Substitutions in a minibinder against a bacterial multi-ubiquitin domain-containing protein

Target, a bacterial multi-ubiquitin domain-containing protein or one domain of it: MTDTEDERREIAELKHDAAELERDIEELEELIDLEEQAKAGQKPKKAKKYRLRIDKEKKVVEVHQMTGTQILALVNKAPDKYLLSMKVHGAGFQPVAPDQVVVFHVDHVERFQTLALDPSEG

Starting binder: QLSKREIFIIALKALVKYIKNNISPTYASYMESFYQELAAALASAGVPLPPLAEFDEDFFNFNFEEEEDDEEGRLLRRINRRGRRILRR

In silico complex, binder last:
């Protein structure tokens, strides 16, 4: 019974149920995905944990604020070699300085991007 | 020492991880493979796992349906119901 249409439907239903369960566990753990919160139009909220999107990576942190340097460090990038920016809901991308503090329950952050600095400078 | 709630959440995370990464078309194969993922997750947390023959849906139904009538209790009941539904497939 490995290639039936019923088997494919059952696998799809299992994956759907697993995704729903994952969301419920995240709610129980007081985890907020910043991108999902912003795209849903929800105002920033206090949480125990936050999931950040940085380029195509997702990172979970247990703090409510981080500097630009600390955010870059989550993806193993140095502030002297990379620029960090954040997309704010209702606005475009804004630069984040290395010592600038981003407060996840205040700044309506959707996601972060990194850009390599021009190597011809140095 | 991990609480019963912490152990329950570890088990559900292992179940989600198994389904997303290692799909099985039959219940028997599904449970045995899930049990191995759960054993690995609990072992890294220092928690012994009961024998597979004693592992059933009552493992996931402890204390949550009788203990709380607030939003957290309702959420735990929903999580437990979804986990049991997955395991029955």
């Amino acid at each position: 019974m490995t290639d039936t249409e019923d088997e494919r439907r059952e696998i799809a239903e299992l994956k759907h149920d697993a995704a729903e369960l994952e969301r419920d566990i995240e709610e129980l753990e007081e985890l907020i995905d910043l991108e999902e919160q912003a795209k849903a139009g929800q105002k920033p909220k206090k949480a125990k944990k936050y999931r950040l999107r940085i380029d195509k990576e997702k990172k979970v942190v247990e703090v409510h604020q981080m500097t630009g340097t600390q955010i870059l460090a989550l993806v193993n990038k140095a502030p002297d070699k990379y620029l960090l920016s954040m997309k704010v809901h209702g606005a475009g991308f804004q630069p984040v300085a290395p010592d600038q503090v981003v407060v996840f329950h205040v700044d309506h952050v959707e996601r972060f991007q990194t850009l390599a600095l021009d190597p011809s400078e140095g | 020492q991990l609480s019963k709630r912490e152990i329950f959440i570890i088990a559900l995370k292992a179940l989600v991880k198994y389904i997303k990464n290692n799909i099985s078309p039959t219940y028997a194969s599904y449970m045995e493979s899930f049990y191995q993922e759960l054993a690995a997750a609990l072992a890294s947390a220092g928690v012994p796992l009961p024998p597979l023959a004693e592992f059933d849906e009552d493992f996931f139904n402890f204390n949550f349906e009788e203990e709380e009538d607030d939003e957290e209790g309702r959420l735990l009941r929903r999580i437990n119901r979804r986990g049991r539904r997955i395991l029955r497939r």

All structures and binding effects here are computed rather than measured, and may be mistaken.

The starting binder is the initial template. Candidate 1 puts isoleucine in place of Lys13 in its first helix and glutamine in place of Leu76 in its third. The template has no reliable docked position, so neither old residue has known contacts. Predicted binding is reduced. The candidate also lacks a dependable placement, leaving no contacts to explain the drop.

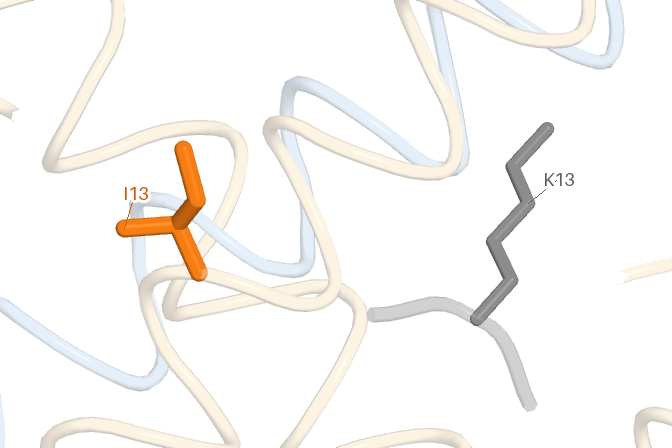
Isoleucine in place of Lys13, with no target residue near enough to draw; close-ups show old side chains in gray, new ones in orange and target residues in blue. Throughout, dashed lines are the polar contacts of just the one model drawn; the description keeps to bonds found in a majority of the models.

Candidate 2 tries tyrosine in place of Lys13, with lysine in place of Ile86 in the third helix, neither having an established partner. It ranks lower. Its docking remains uncertain, and the effects of the two substitutions cannot be separated.

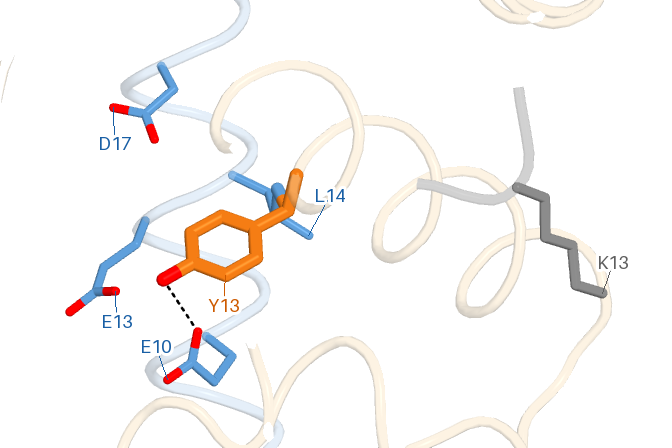
Tyrosine in place of Lys13, with target Glu10, Glu13, Leu14 and Asp17.

Candidate 3 combines isoleucine in place of Lys13 with tyrosine in place of the terminal Arg89, again without known contacts. Computed binding goes down, and no trustworthy complex emerges. Each candidate so far removes Lys13, which suggests that it matters, although it is never changed alone.

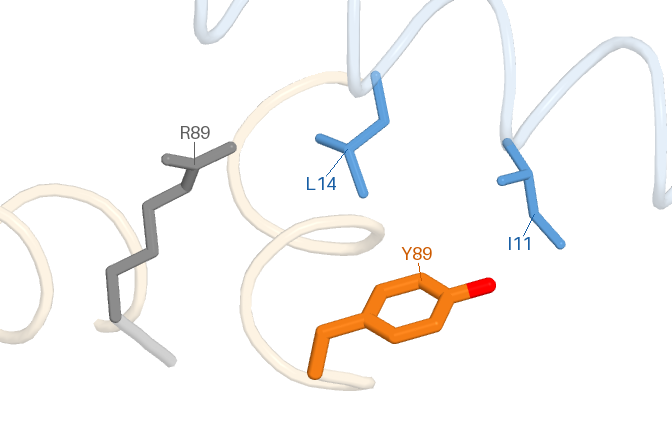
Tyrosine in place of Arg89, with target Ile11 and Leu14.

Candidate 4 has methionine in place of Leu76 and valine in place of Arg78, both in the third helix and without assigned partners. Predicted binding is essentially unchanged. With the binder still not convincingly docked, this says little about either position.

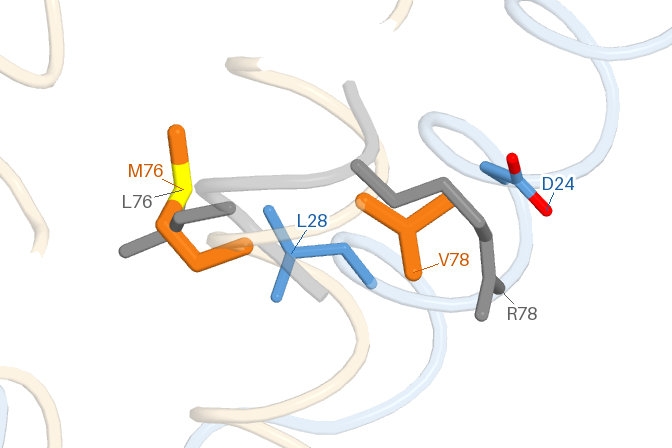
Methionine in place of Leu76 and valine in place of Arg78, with target Asp24 and Leu28.

Candidate 5 reverses a charge in the first helix, with glutamate in place of Lys20, whose contacts are unknown. It ranks about level with the template. Its placement is still unresolved, and the starting binder is retained.

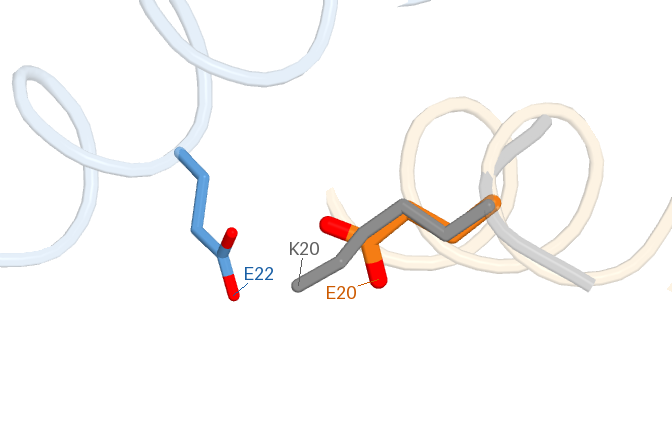
Glutamate in place of Lys20, with target Glu22.

Candidate 6 carries aspartate in place of Glu66, in a loop, and leucine in place of Glu72, in the third helix. Neither glutamate has a defined partner. Predicted binding is greatly improved, and this becomes the template. The binder now docks credibly, with Leu72 against the target's Leu31 and Arg51, while Asp66 makes no consistent contact. Leucine probably suits the hydrophobic surface of that leucine and the arginine's aliphatic stem better than a carboxylate does, though the substitutions are not tested separately.

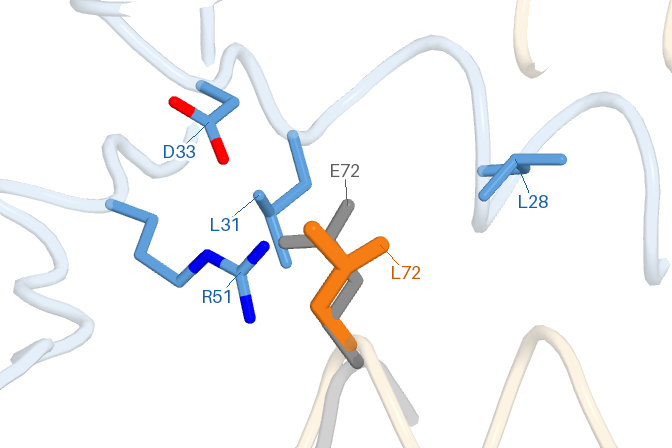
Leucine in place of Glu72, with target Leu28, Leu31, Asp33 and Arg51.

Candidate 7 introduces arginine in place of Glu68, a loop residue resting against the target's Lys58. It underperforms in silico. Arg68 only grazes target Lys56. Elsewhere, binder Leu12 and Leu75 gain contact with target Leu21 and Asp24 respectively, while binder Ile86 leaves that Leu21. A positive side chain is probably a poor match for this basic patch.

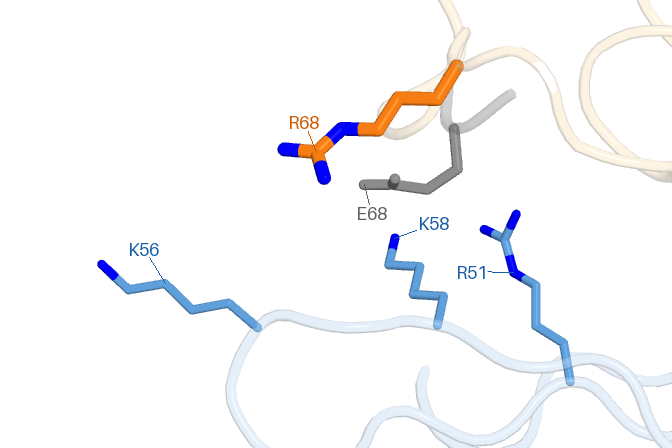
Arginine in place of Glu68, with target Arg51, Lys56 and Lys58.

Candidate 8 uses methionine in place of Glu68 and glutamine in place of Glu71. Glu68 touches target Lys58; Glu71, in the third helix, lies against target Leu31 and forms a salt bridge with target Lys49, though it is also near the target's acidic Glu27. Computed binding falls sharply. The docking becomes unreliable, plausibly because two negative charges facing target lysines are gone. Either substitution could be responsible.

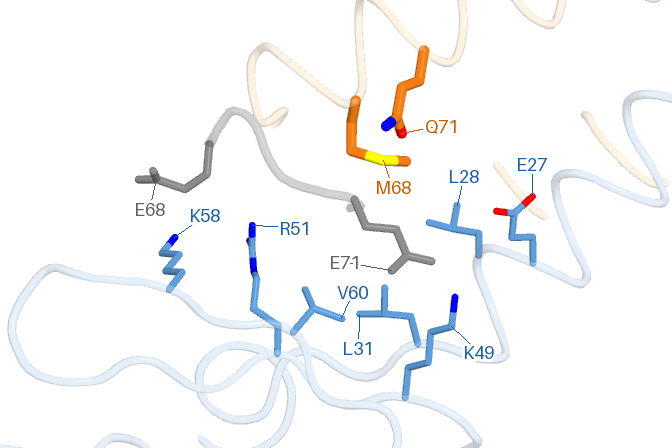
Methionine in place of Glu68 and glutamine in place of Glu71, with target residues including Leu31, Lys49 and Lys58.

Candidate 9 alters the third helix with methionine in place of Ile79 and valine in place of Ile86. Ile79 contacts the target's Asp24 and Leu28, and Ile86 its Asp17 and Leu21. Predicted binding holds about steady, so the template stays. Met79 additionally reaches target Ile25, while the shorter Val86 keeps only target Asp17. Binder Arg85 gains a salt bridge with target Glu20, but binder Ser3, Phe8 and Ile9 lose contacts. Gains and losses may roughly cancel when both positions stay hydrophobic.

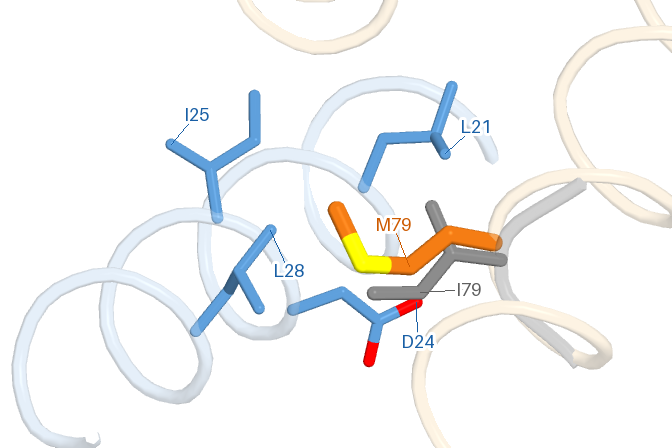
Methionine in place of Ile79, with target Leu21, Asp24, Ile25 and Leu28.

Candidate 10 places proline in place of Leu15, which touches target Leu21 from the first helix. The ranking hardly moves, and the substitution is not kept. Pro15 has no lasting contact, and binder Leu12 and Arg82 also lose some. Farther along, binder Ile19 and Asn22 engage target Lys15, and binder Pro25 meets target Ile11. Proline usually disturbs a helix, but these new contacts may compensate.

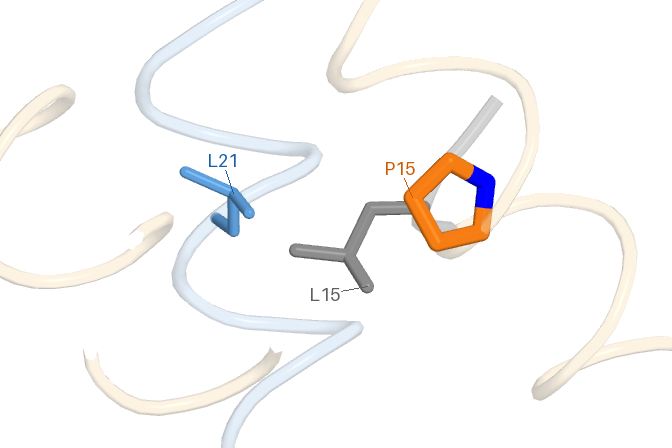
Proline in place of Leu15, with target Leu21.

Candidate 11 has serine in place of Asp70, a loop residue that forms a salt bridge with the target's Arg51. It is predicted to impair binding severely. The binder no longer finds a dependable position. Since this substitution is made alone, it is good evidence for the value of Asp70, most likely through a charge pairing that neutral serine cannot supply.

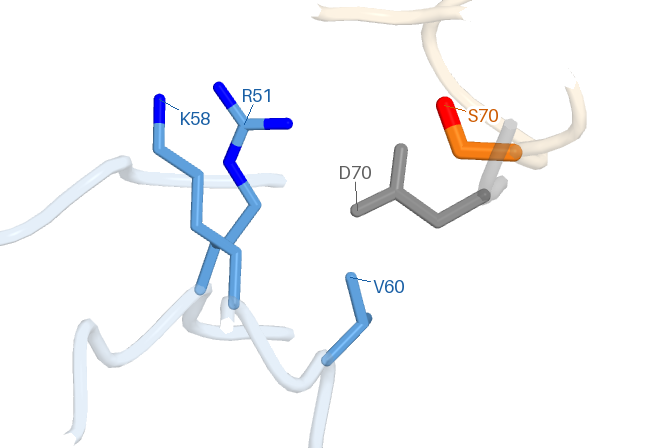
Serine in place of Asp70, with target Arg51, Lys58 and Val60.

Candidate 12 brings serine in place of Gln1 and glutamine in place of Arg5. Gln1 just brushes target Ala40. Arg5, in the first helix, hydrogen-bonds to the backbone of target Leu28 and Leu31 and pairs with target Glu36. The candidate outperforms the template in silico and replaces it. Ser1 hydrogen-bonds to the backbone of target Ala40 and, through its own backbone, to target Gln42. Gln5 keeps the backbone bonds but gives up the salt bridge. Better anchoring of the terminus may outweigh that loss, although neither substitution can be credited alone.

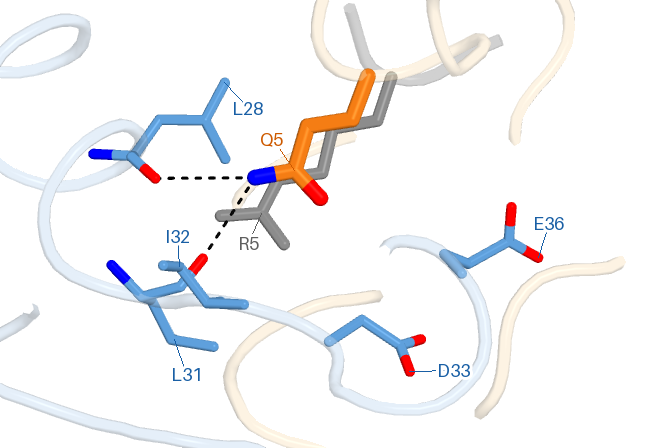
Glutamine in place of Arg5, with target residues including Leu28, Leu31 and Glu36.

Candidate 13 returns to glutamate in place of Lys20, which now forms a salt bridge with target Glu22. Computed binding goes up substantially, making this the template. Glu20 sits near the like charge of target Glu22, so the local chemistry does not explain the gain. A shift of the helix may contribute, since binder Ile19 gains target Asp17 and binder Ile23 moves from target Ile11 to Leu14. The same substitution made no clear difference in candidate 5, showing how much the background can matter.

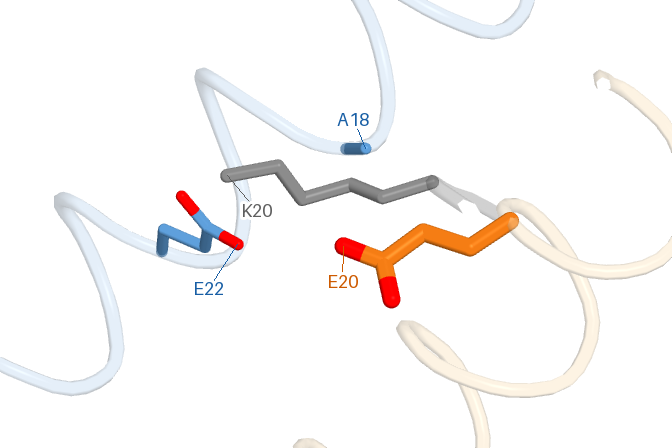
Glutamate in place of Lys20, with target Ala18 and Glu22.

Candidate 14 puts alanine in place of Phe34, a second-helix residue with no regular target contact. It ranks higher and is carried forward as the template. Ala34 also stays clear of the target. The effect is presumably indirect, perhaps through how the binder's own helices fit together.

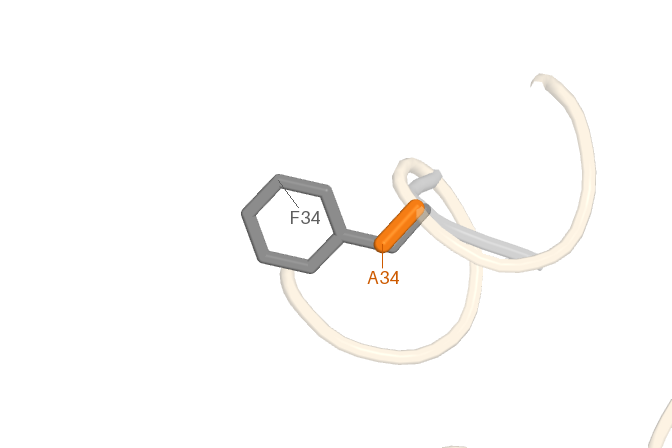
Alanine in place of Phe34, with no target residue near enough to draw.

Candidate 15 has methionine in place of Arg82 and leucine in place of Ile86, both in the third helix. Arg82 forms salt bridges with the target's Glu20 and Asp24, and Ile86 touches its Asp17 and Leu21. Predicted binding is greatly reduced, and the docking turns uncertain. Losing arginine's charge is the likelier cause, given that valine at position 86 was tolerated in candidate 9, but the leucine may contribute.

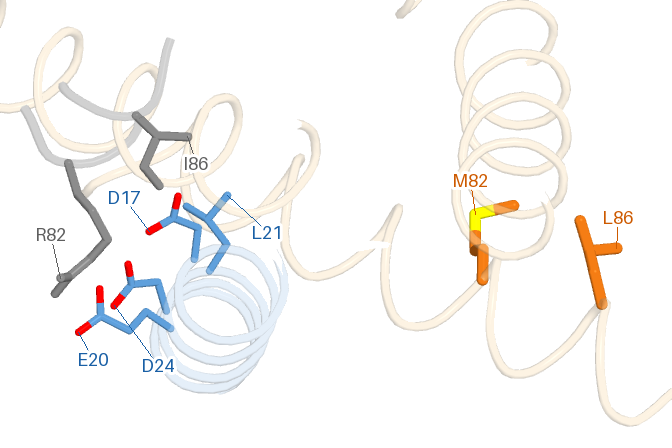
Methionine in place of Arg82 and leucine in place of Ile86, with target Asp17, Glu20, Leu21 and Asp24.

Candidate 16 pairs threonine in place of Ser3 with lysine in place of Gln5. Ser3, in the opening loop, rests against target Glu36, and Gln5 bonds to the backbone of target Leu28 and Leu31. It ranks far lower, with no credible placement. Lysine may not reproduce the hydrogen bonds that both glutamine and arginine can make, or threonine's extra methyl group may crowd position 3.

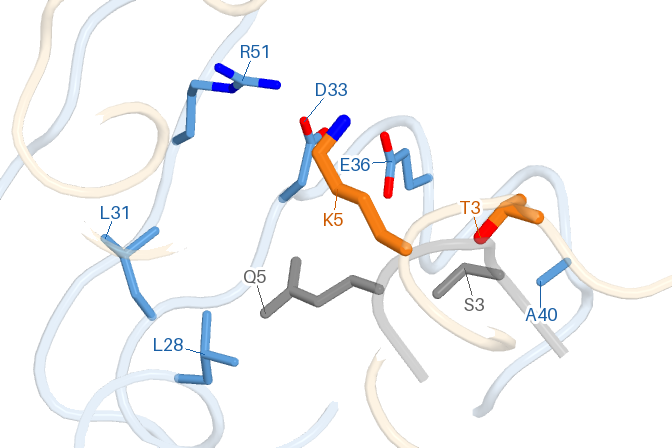
Threonine in place of Ser3 and lysine in place of Gln5, with target residues including Leu28, Leu31 and Glu36.

Candidate 17 tries leucine in place of Ser3, beside target Glu36, and histidine in place of Leu75, which meets target Glu27 and Leu28 from the third helix. Computed binding drops steeply, and the complex becomes poorly defined. A polar ring probably suits the target's leucine badly, though added bulk at position 3 is again a possible cause.

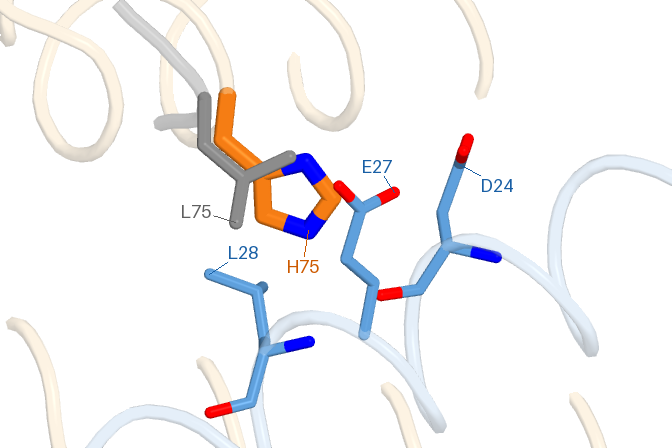
Histidine in place of Leu75, with target Asp24, Glu27 and Leu28.

Candidate 18 has glutamine in place of Phe8, a first-helix residue lying against target Leu28. It badly underperforms in silico. Gln8 makes only glancing contact, and binder Ile79 also comes away from that leucine, among other losses. New interactions, including a salt bridge from binder Asp66 to target Arg51, do not make up the difference. The aromatic ring appears to support a hydrophobic cluster that a polar amide cannot maintain.

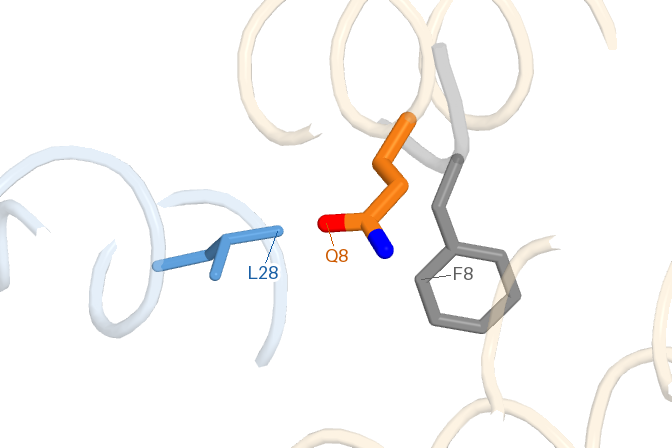
Glutamine in place of Phe8, with target Leu28.

Candidate 19 combines arginine in place of Gln5 with glutamine in place of Val16. Gln5 bonds to the backbone of target Leu28 and Leu31, while Val16, farther along the first helix, touches target Leu21 and Glu22. This is predicted to impair binding strongly, and reliable docking is lost. Earlier templates docked with Arg5, so suspicion falls on the polar glutamine facing target Leu21, although it is not tested alone.

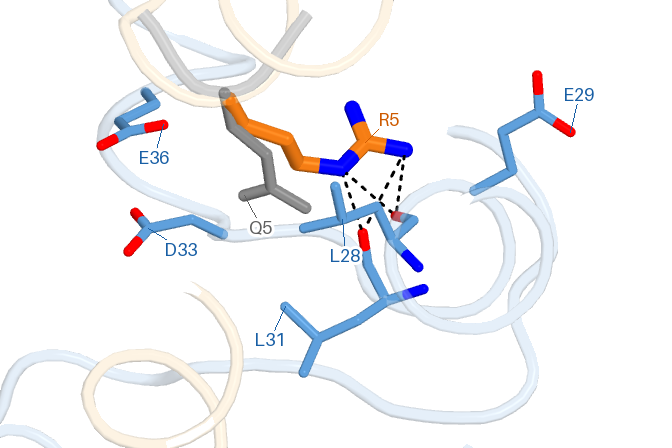
Arginine in place of Gln5, with target residues including Leu28, Leu31 and Glu36.

The best design overall is candidate 14, which ranks far above the starting binder and has a confidently predicted interface. It carries serine in place of Gln1, glutamine in place of Arg5, glutamate in place of Lys20, alanine in place of Phe34, aspartate in place of Glu66 and leucine in place of Glu72.

Final binder: SLSKQEIFIIALKALVKYIENNISPTYASYMESAYQELAAALASAGVPLPPLAEFDEDFFNFNFEDEEDDELGRLLRRINRRGRRILRR

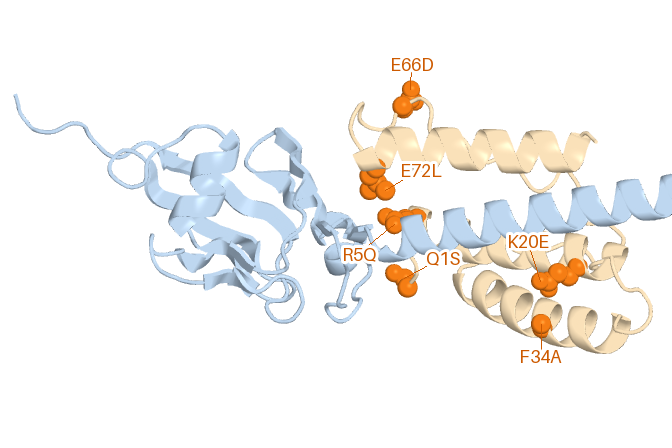
The final complex, with the target in pale blue, the binder in pale orange and side chains that differ from the start as orange spheres.

The predictions favor a binder whose first and third helices cover the target's Leu21, Ile25, Leu28 and Leu31 with hydrophobic side chains. Binder Phe8 has the most direct support, with Val16, Leu72 and Leu75 implicated by paired substitutions. Binder Ile9, Leu12, Leu76, Ile79 and Ile86 extend this surface, and the last two tolerate a joint hydrophobic exchange.

Around that core, the predictions mostly favor complementary charges. Binder Glu68, Asp70 and Glu71 face the target's Lys58, Arg51 and Lys49, respectively. Binder Arg82 pairs with target Glu20 and Asp24, and binder Lys13, Arg78 and Arg89 meet other acidic residues. Near the binder's N terminus, the favored pattern is serine at positions 1 and 3, with a glutamine at position 5 that bonds to the target's backbone. Glutamate at binder position 20 and alanine at 34 are also favored, for reasons their own contacts do not reveal. The changes to avoid are polar side chains in the hydrophobic core, loss of the acidic residues facing the target's basic patch and, less certainly, removal of Arg82 or added bulk at position 3.